# Nanobody variants against a glyoxylase-like hydrolase

The target was a glyoxylase-like metal-dependent hydrolase (beta-lactamase superfamily II) from Fibrobacteraceae.

Target sequence: MKIQGFVCNPFQENAYLVYDEANGEALLIDPGFYNEDEFLKADCFVKKNGLTVRRVLNTHLHLDHCMGNGWVLRKWNLEAEASENDLFLIQHADHQAQMFSLALEETLPLPKSFLKEGDLILVGNIQLKVIEVPGHSRGGLAFYEERENILFVGDTLFRGSYGRTDLPGGDTEKLFDSIRQKLLVLPDDTLVLCGHGPATTIGDEKLQFGLQS

Starting nanobody, numbered sequentially along the chain: AVQLQASGGGFVQPGGSLRLSCAASGFTSSRYAMGWFRQAPGKEREFVSAILRNDIYTYYADSVKGRFTISRDNSKNTVYLQMNSLRAEDTATYYCARDRYPYGPGGGSPDDYDVWGQGTQVTVSS

Every structure and outcome below came from computational prediction, and none was measured.

## Round 1: Tyr57Leu + Gly107Phe

Tyr57Leu + Gly107Phe was predicted to bind far more weakly than the template, meaning the best design so far, here the starting nanobody. In the template, Tyr57 in the CDR2 loop rested on a hydrophobic patch of target Ile3, Tyr16 and Leu193, while Gly107 in CDR3 grazed target Arg159. The variant could not be placed reliably. Leucine kept position 57 hydrophobic, so its branched shape or the added bulk at 107 may have been responsible.

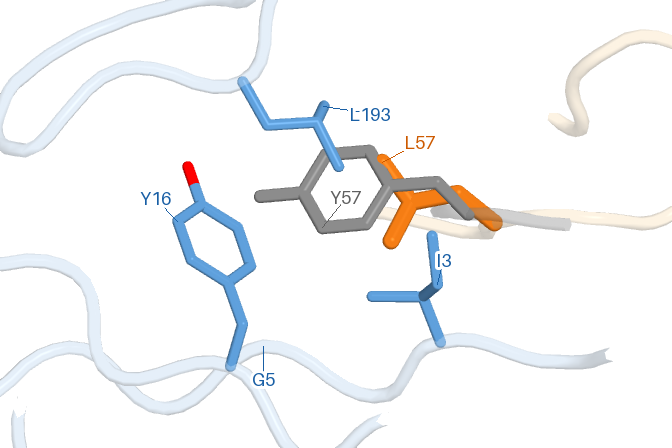
Tyr57Leu beside target Ile3, Tyr16 and Leu193, with the old side chain gray, the new one orange and target residues blue. Throughout, dashed lines are the polar contacts of just the one model drawn; the text counts only contacts that most of the models share.

## Round 2: Tyr57Asn + Gly107Asn

For Tyr57Asn + Gly107Asn, the predicted outcome was a large loss of affinity, and no dependable binding mode emerged. A short polar amide would cover the target's hydrophobic patch poorly, and replacing glycine could also have restricted the CDR3 backbone.

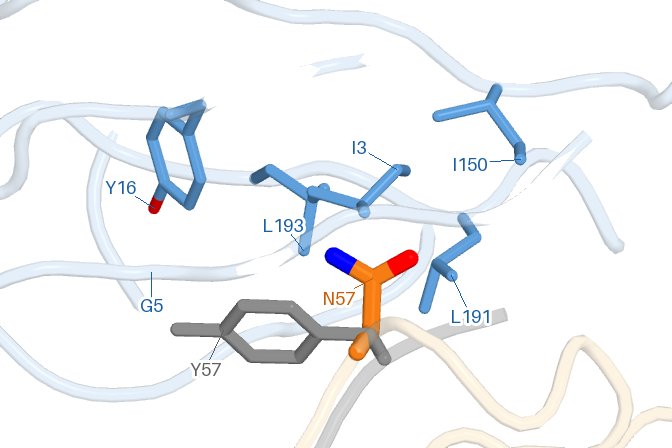
Tyr57Asn, overlaid on the template's pose, near target Ile3, Tyr16 and Leu193.

## Round 3: Asp55Glu + Pro105Leu

The Asp55Glu + Pro105Leu variant's engagement with the target was expected to fade sharply. In the template, Asp55 in CDR2 only brushed target Lys2, whereas Pro105 in CDR3 lay against target loop residues Thr200 and Thr201. The variant's placement was uncertain. Since glutamate preserved the charge, losing the compact, rigid proline seemed the likelier cause.

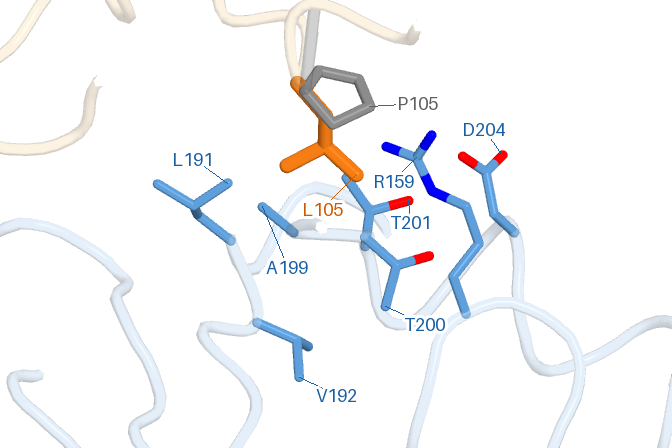
Pro105Leu, overlaid on the template's pose, near target Ala199, Thr200 and Thr201.

## Round 4: Asp55Leu + Tyr57His

Against the template, Asp55Leu + Tyr57His lost heavily on predicted affinity and gave no trustworthy complex. Leucine removed a negative charge near target Lys2, and histidine offered a smaller, more polar ring to the target's hydrophobic patch. Either could have hurt.

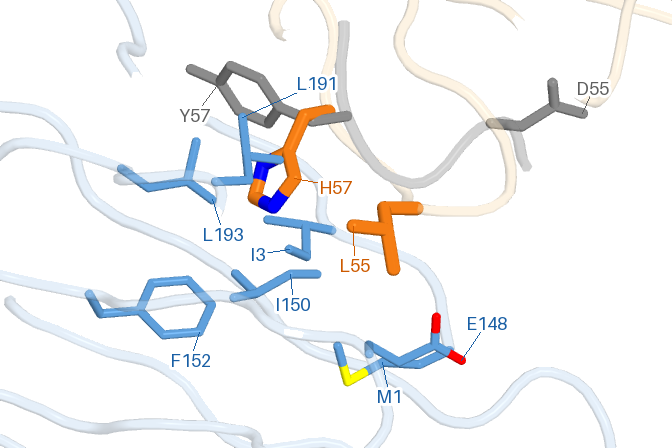
Asp55Leu + Tyr57His, overlaid on the template's pose, near target Met1, Ile3, Ile150 and Leu193.

## Round 5: Arg53Tyr + Asn54Arg

Next came Arg53Tyr + Asn54Arg, modelled as a much looser binder than the template. Arg53 in CDR2 had formed a salt bridge with target Glu148 and a hydrogen bond to its backbone, while binder Asn54 had lightly touched target Lys2. The new contacts could not be determined. Tyrosine could not supply the charge pairing, and an arginine near the target's lysine may have added repulsion.

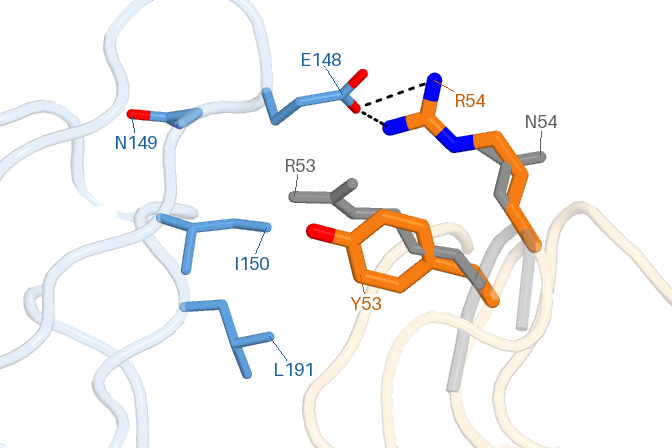
Arg53Tyr + Asn54Arg with target Glu148, Asn149, Ile150 and Leu191.

## Round 6: Asp55Asn + Tyr57Ala

On evaluation, Asp55Asn + Tyr57Ala was predicted to bind far more weakly than the template, with no well-defined position on the target. Alanine was probably too short to reach across target Ile3, Tyr16 and Leu193 as tyrosine had, although neutralizing binder Asp55 may have contributed.

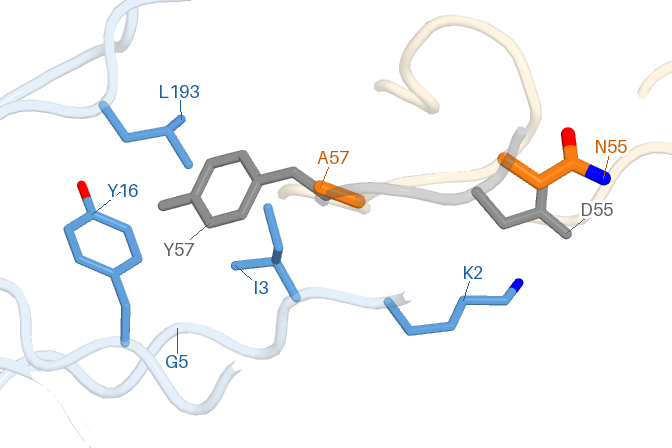
Asp55Asn + Tyr57Ala with target Lys2, Ile3, Tyr16 and Leu193.

## Round 7: Tyr57Met

For Tyr57Met, the predicted outcome was a large gain of affinity. Methionine sat against the same target strand residues as tyrosine, namely Ile3, Tyr16 and Leu193, and binder Arg53 gained a hydrogen bond to the backbone of target Asn149. The flexible, unbranched hydrophobic chain plausibly fitted the patch better than a rigid ring and let CDR2 settle. This variant became the template.

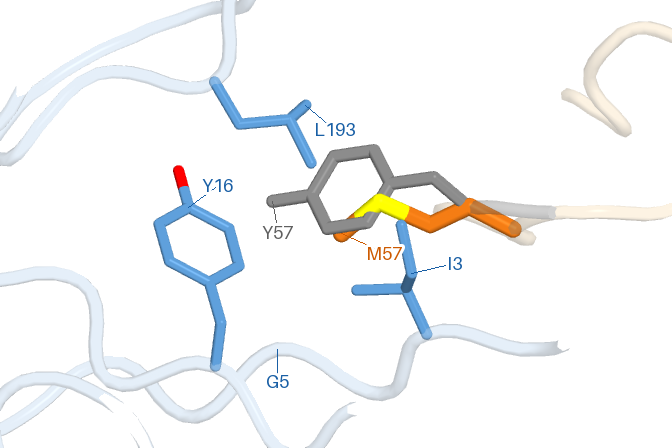
Tyr57Met with target Ile3, Gly5, Tyr16 and Leu193.

## Round 8: Arg31Ser + Ser109Asn

With Arg31Ser + Ser109Asn, engagement was expected to weaken relative to the new template. Neither position 31 in CDR1 nor 109 in CDR3 made a persistent target contact before or after mutation, so the contacts did not explain the loss.

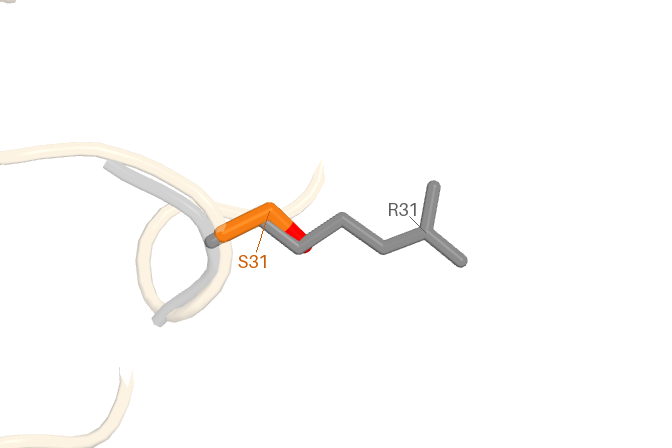
Arg31Ser, with no target residue close enough to be drawn.

## Round 9: Ile56Asp + Pro105Ala

Against the template, Ile56Asp + Pro105Ala fell far behind on predicted affinity and lacked a reliable pose. Ile56 in CDR2 had nestled among target Met1, Ile3, Glu148 and Ile150, sharing a backbone-to-backbone hydrogen bond with Ile3. Binder Pro105 had covered target Ala199, Thr200 and Thr201. Aspartate would bring a charge onto a largely nonpolar surface beside a glutamate, and alanine would lose proline's rigidity, so both loops may have suffered.

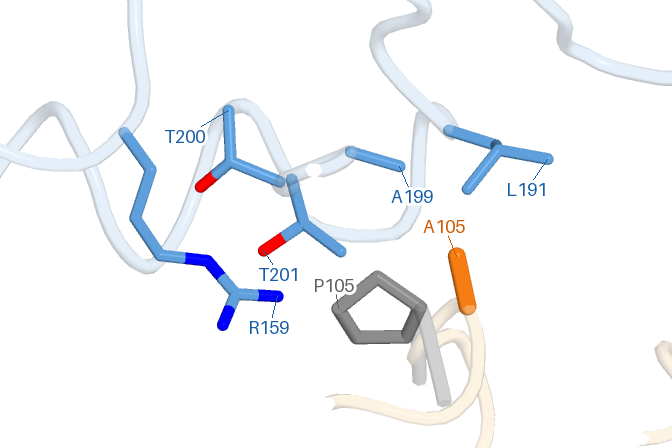
Pro105Ala, overlaid on the template's pose, near target Ala199, Thr200 and Thr201.

## Round 10: Arg53Gly + Met57Asp

The pair evaluated here was Arg53Gly + Met57Asp, computed to be a much looser binder than the template. No credible arrangement was found. Glycine removed the side chain that had hydrogen-bonded to the backbone of target Glu148 and Asn149, and aspartate would presumably be costly to bury in the hydrophobic patch that methionine had covered.

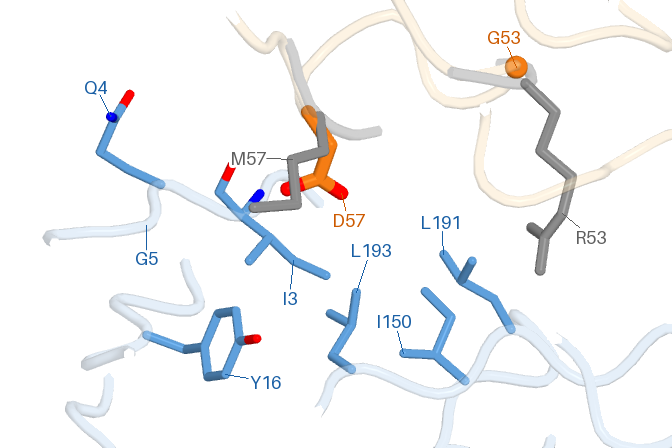
Arg53Gly + Met57Asp, overlaid on the template's pose, near target Ile3, Tyr16, Ile150 and Leu193.

## Round 11: Arg53Lys + Tyr59Val

Arg53Lys + Tyr59Val was predicted to bind more weakly than the template. Lysine kept the hydrogen bond to the backbone of target Glu148 but not the one to Asn149, perhaps because it lacked arginine's broad array of donors. Further along CDR2, valine gave up the light contact of Tyr59 with target Leu193 and Ala199. Either loss could have mattered.

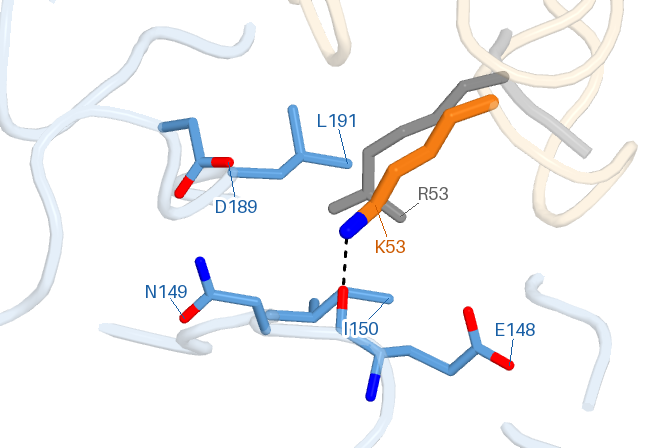
Arg53Lys with target Glu148, Asn149 and Ile150.

## Round 12: Tyr59Lys + Gly107Arg

The prediction for Tyr59Lys + Gly107Arg was a large loss of affinity, with the complex left unresolved. Lysine introduced a charge where tyrosine had skimmed the nonpolar target residues Leu193 and Ala199. Arginine added bulk and positive charge where glycine had grazed target Arg159, possibly causing crowding or repulsion.

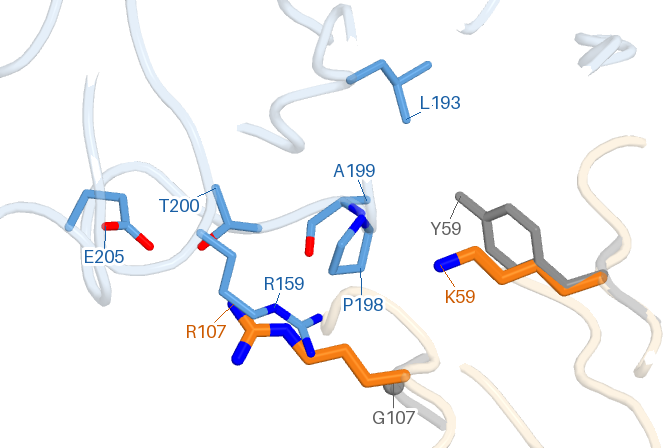
Tyr59Lys + Gly107Arg, overlaid on the template's pose, near target Arg159, Leu193 and Ala199.

## Round 13: Tyr101Ile + Tyr103Met

The Tyr101Ile + Tyr103Met variant's engagement with the target was expected to strengthen. Both mutations lay in CDR3. Isoleucine, like the tyrosine before it, only just reached target Asp204, and Met103 made lighter contact with target Asp189 than Tyr103 had. Elsewhere, binder Arg53 gained a salt bridge with target Glu148. Shedding two bulky rings may have eased the overall fit, but the local contacts offered no clear explanation. Both mutations joined Met57 in the template.

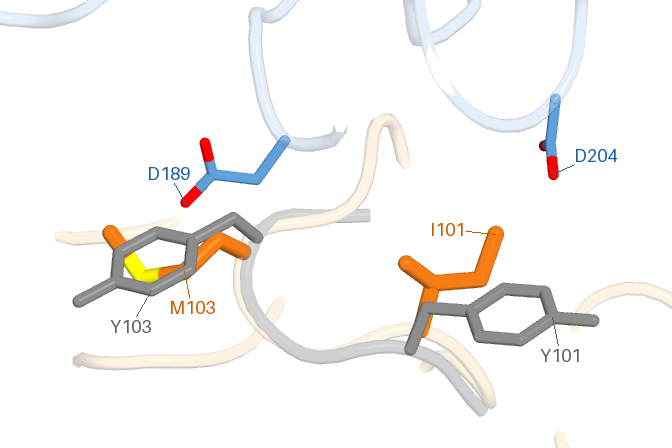
Tyr101Ile + Tyr103Met with target Asp189 and Asp204.

## Round 14: Leu52Met + Ile101His

Against this template, Leu52Met + Ile101His lost by a wide margin on predicted affinity. Met52 in CDR2 leaned on target Leu191 as leucine had, and His101 remained at the edge of target Asp204. The backbone of binder Asn54 gained a hydrogen bond to target Lys2, and binder Met103 pressed against target Asp189, but binder Arg53 lost its bond to the backbone of target Asn149. The longer methionine may have shifted CDR2, though the contacts hardly accounted for so large a drop.

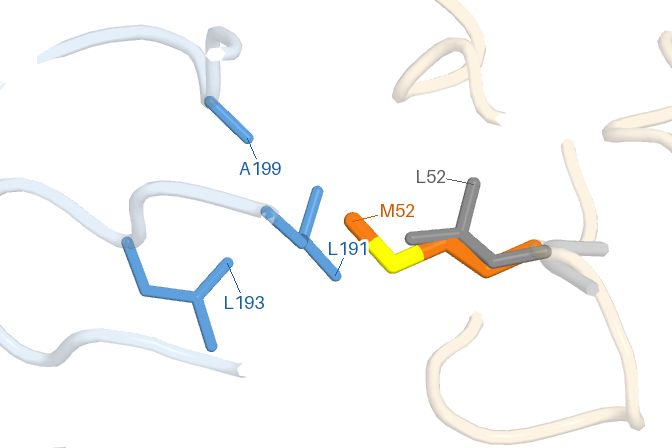
Leu52Met with target Leu191, Leu193 and Ala199.

## Round 15: Ile101Lys + Gly108Glu

Next came Ile101Lys + Gly108Glu, modelled as a tighter binder than the template. Lys101 turned a glancing contact with target Asp204 into a salt bridge, while position 108 in CDR3 had no lasting target contact as glycine or glutamate. The backbone of binder Gly106 gained a hydrogen bond to target Arg159, and binder Arg53 lost its salt bridge with target Glu148. The new charge pair was a plausible cause, but Glu108 may also have helped by shaping the loop. Both mutations were carried forward.

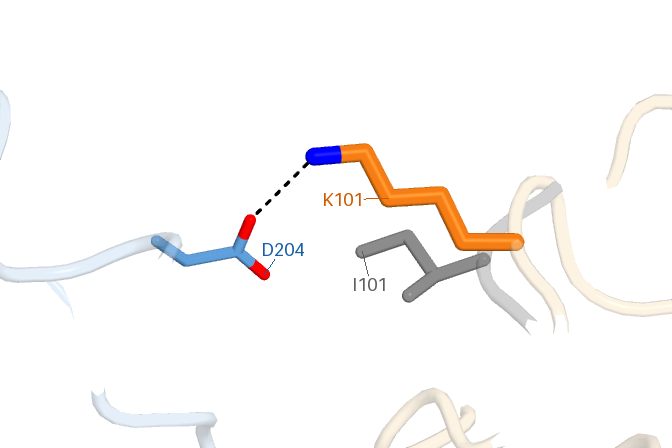
Ile101Lys with target Asp204.

## Round 16: Arg53Gln

On evaluation, Arg53Gln was predicted to bind more weakly than the template. Glutamine lost the hydrogen bonds to the backbone of target Glu148 and Asn149 and merely brushed target Leu191. A new hydrogen bond from binder Lys101 to target Thr201 did not compensate. As a lone mutation, it suggested that this target loop favored arginine's reach and charged donor group.

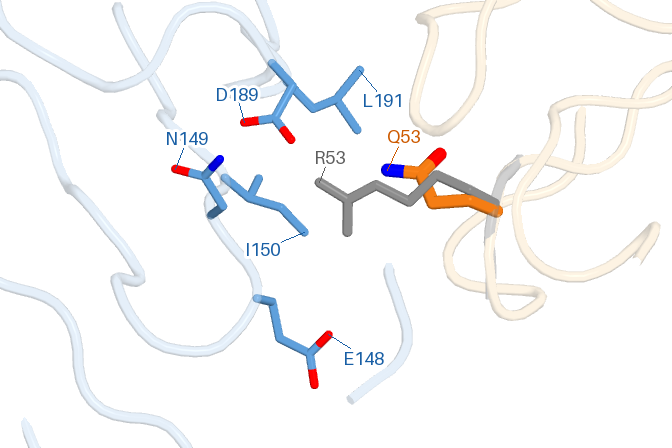
Arg53Gln with target Glu148, Asn149 and Leu191.

## The best design

The round 15 variant ranked highest, with predicted binding far better than that of the start. It carried Tyr57Met + Tyr101Lys + Tyr103Met + Gly108Glu, and its interface was modelled with confidence.

Final sequence: AVQLQASGGGFVQPGGSLRLSCAASGFTSSRYAMGWFRQAPGKEREFVSAILRNDIMTYYADSVKGRFTISRDNSKNTVYLQMNSLRAEDTATYYCARDRKPMGPGGESPDDYDVWGQGTQVTVSS

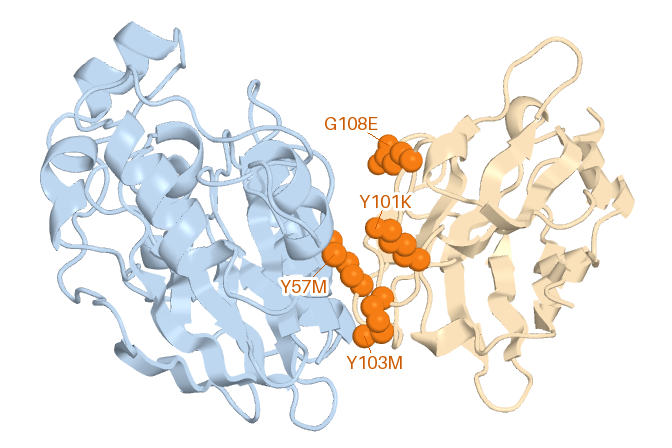
The whole final complex, with the target pale blue, the binder pale orange and side chains that differ from the start as orange spheres.

## What the target wanted from a binder

In CDR2, the predictions favored hydrophobic side chains against the target's strands. Binder Leu52 lay on target Leu191, binder Ile56 on target Met1, Ile3 and Ile150, and binder Met57 on target Ile3, Tyr16 and Leu193. The backbones of binder Asp55 and Ile56 bonded to target Lys2 and Ile3, respectively. The clearest preferences, each isolated by a single mutation, were flexible methionine over tyrosine at 57 and arginine over glutamine at 53, where it reached the backbone of target Glu148 and Asn149.

In CDR3, the predictions favored a compact proline at 105 against target Ala199, Thr200 and Thr201, flanked by complementary charges. Binder Lys101 paired with target Asp204, and binder Asp112 with target Arg159, which also bonded to the backbone of binder Gly106.

The predictions disfavored variants with small or polar residues at 57, a negative charge at 56, or replacements for Leu52, Arg53, Asp55, Tyr59, Pro105 or Gly107. Most of those warnings came from paired mutations, so each position's share remained uncertain.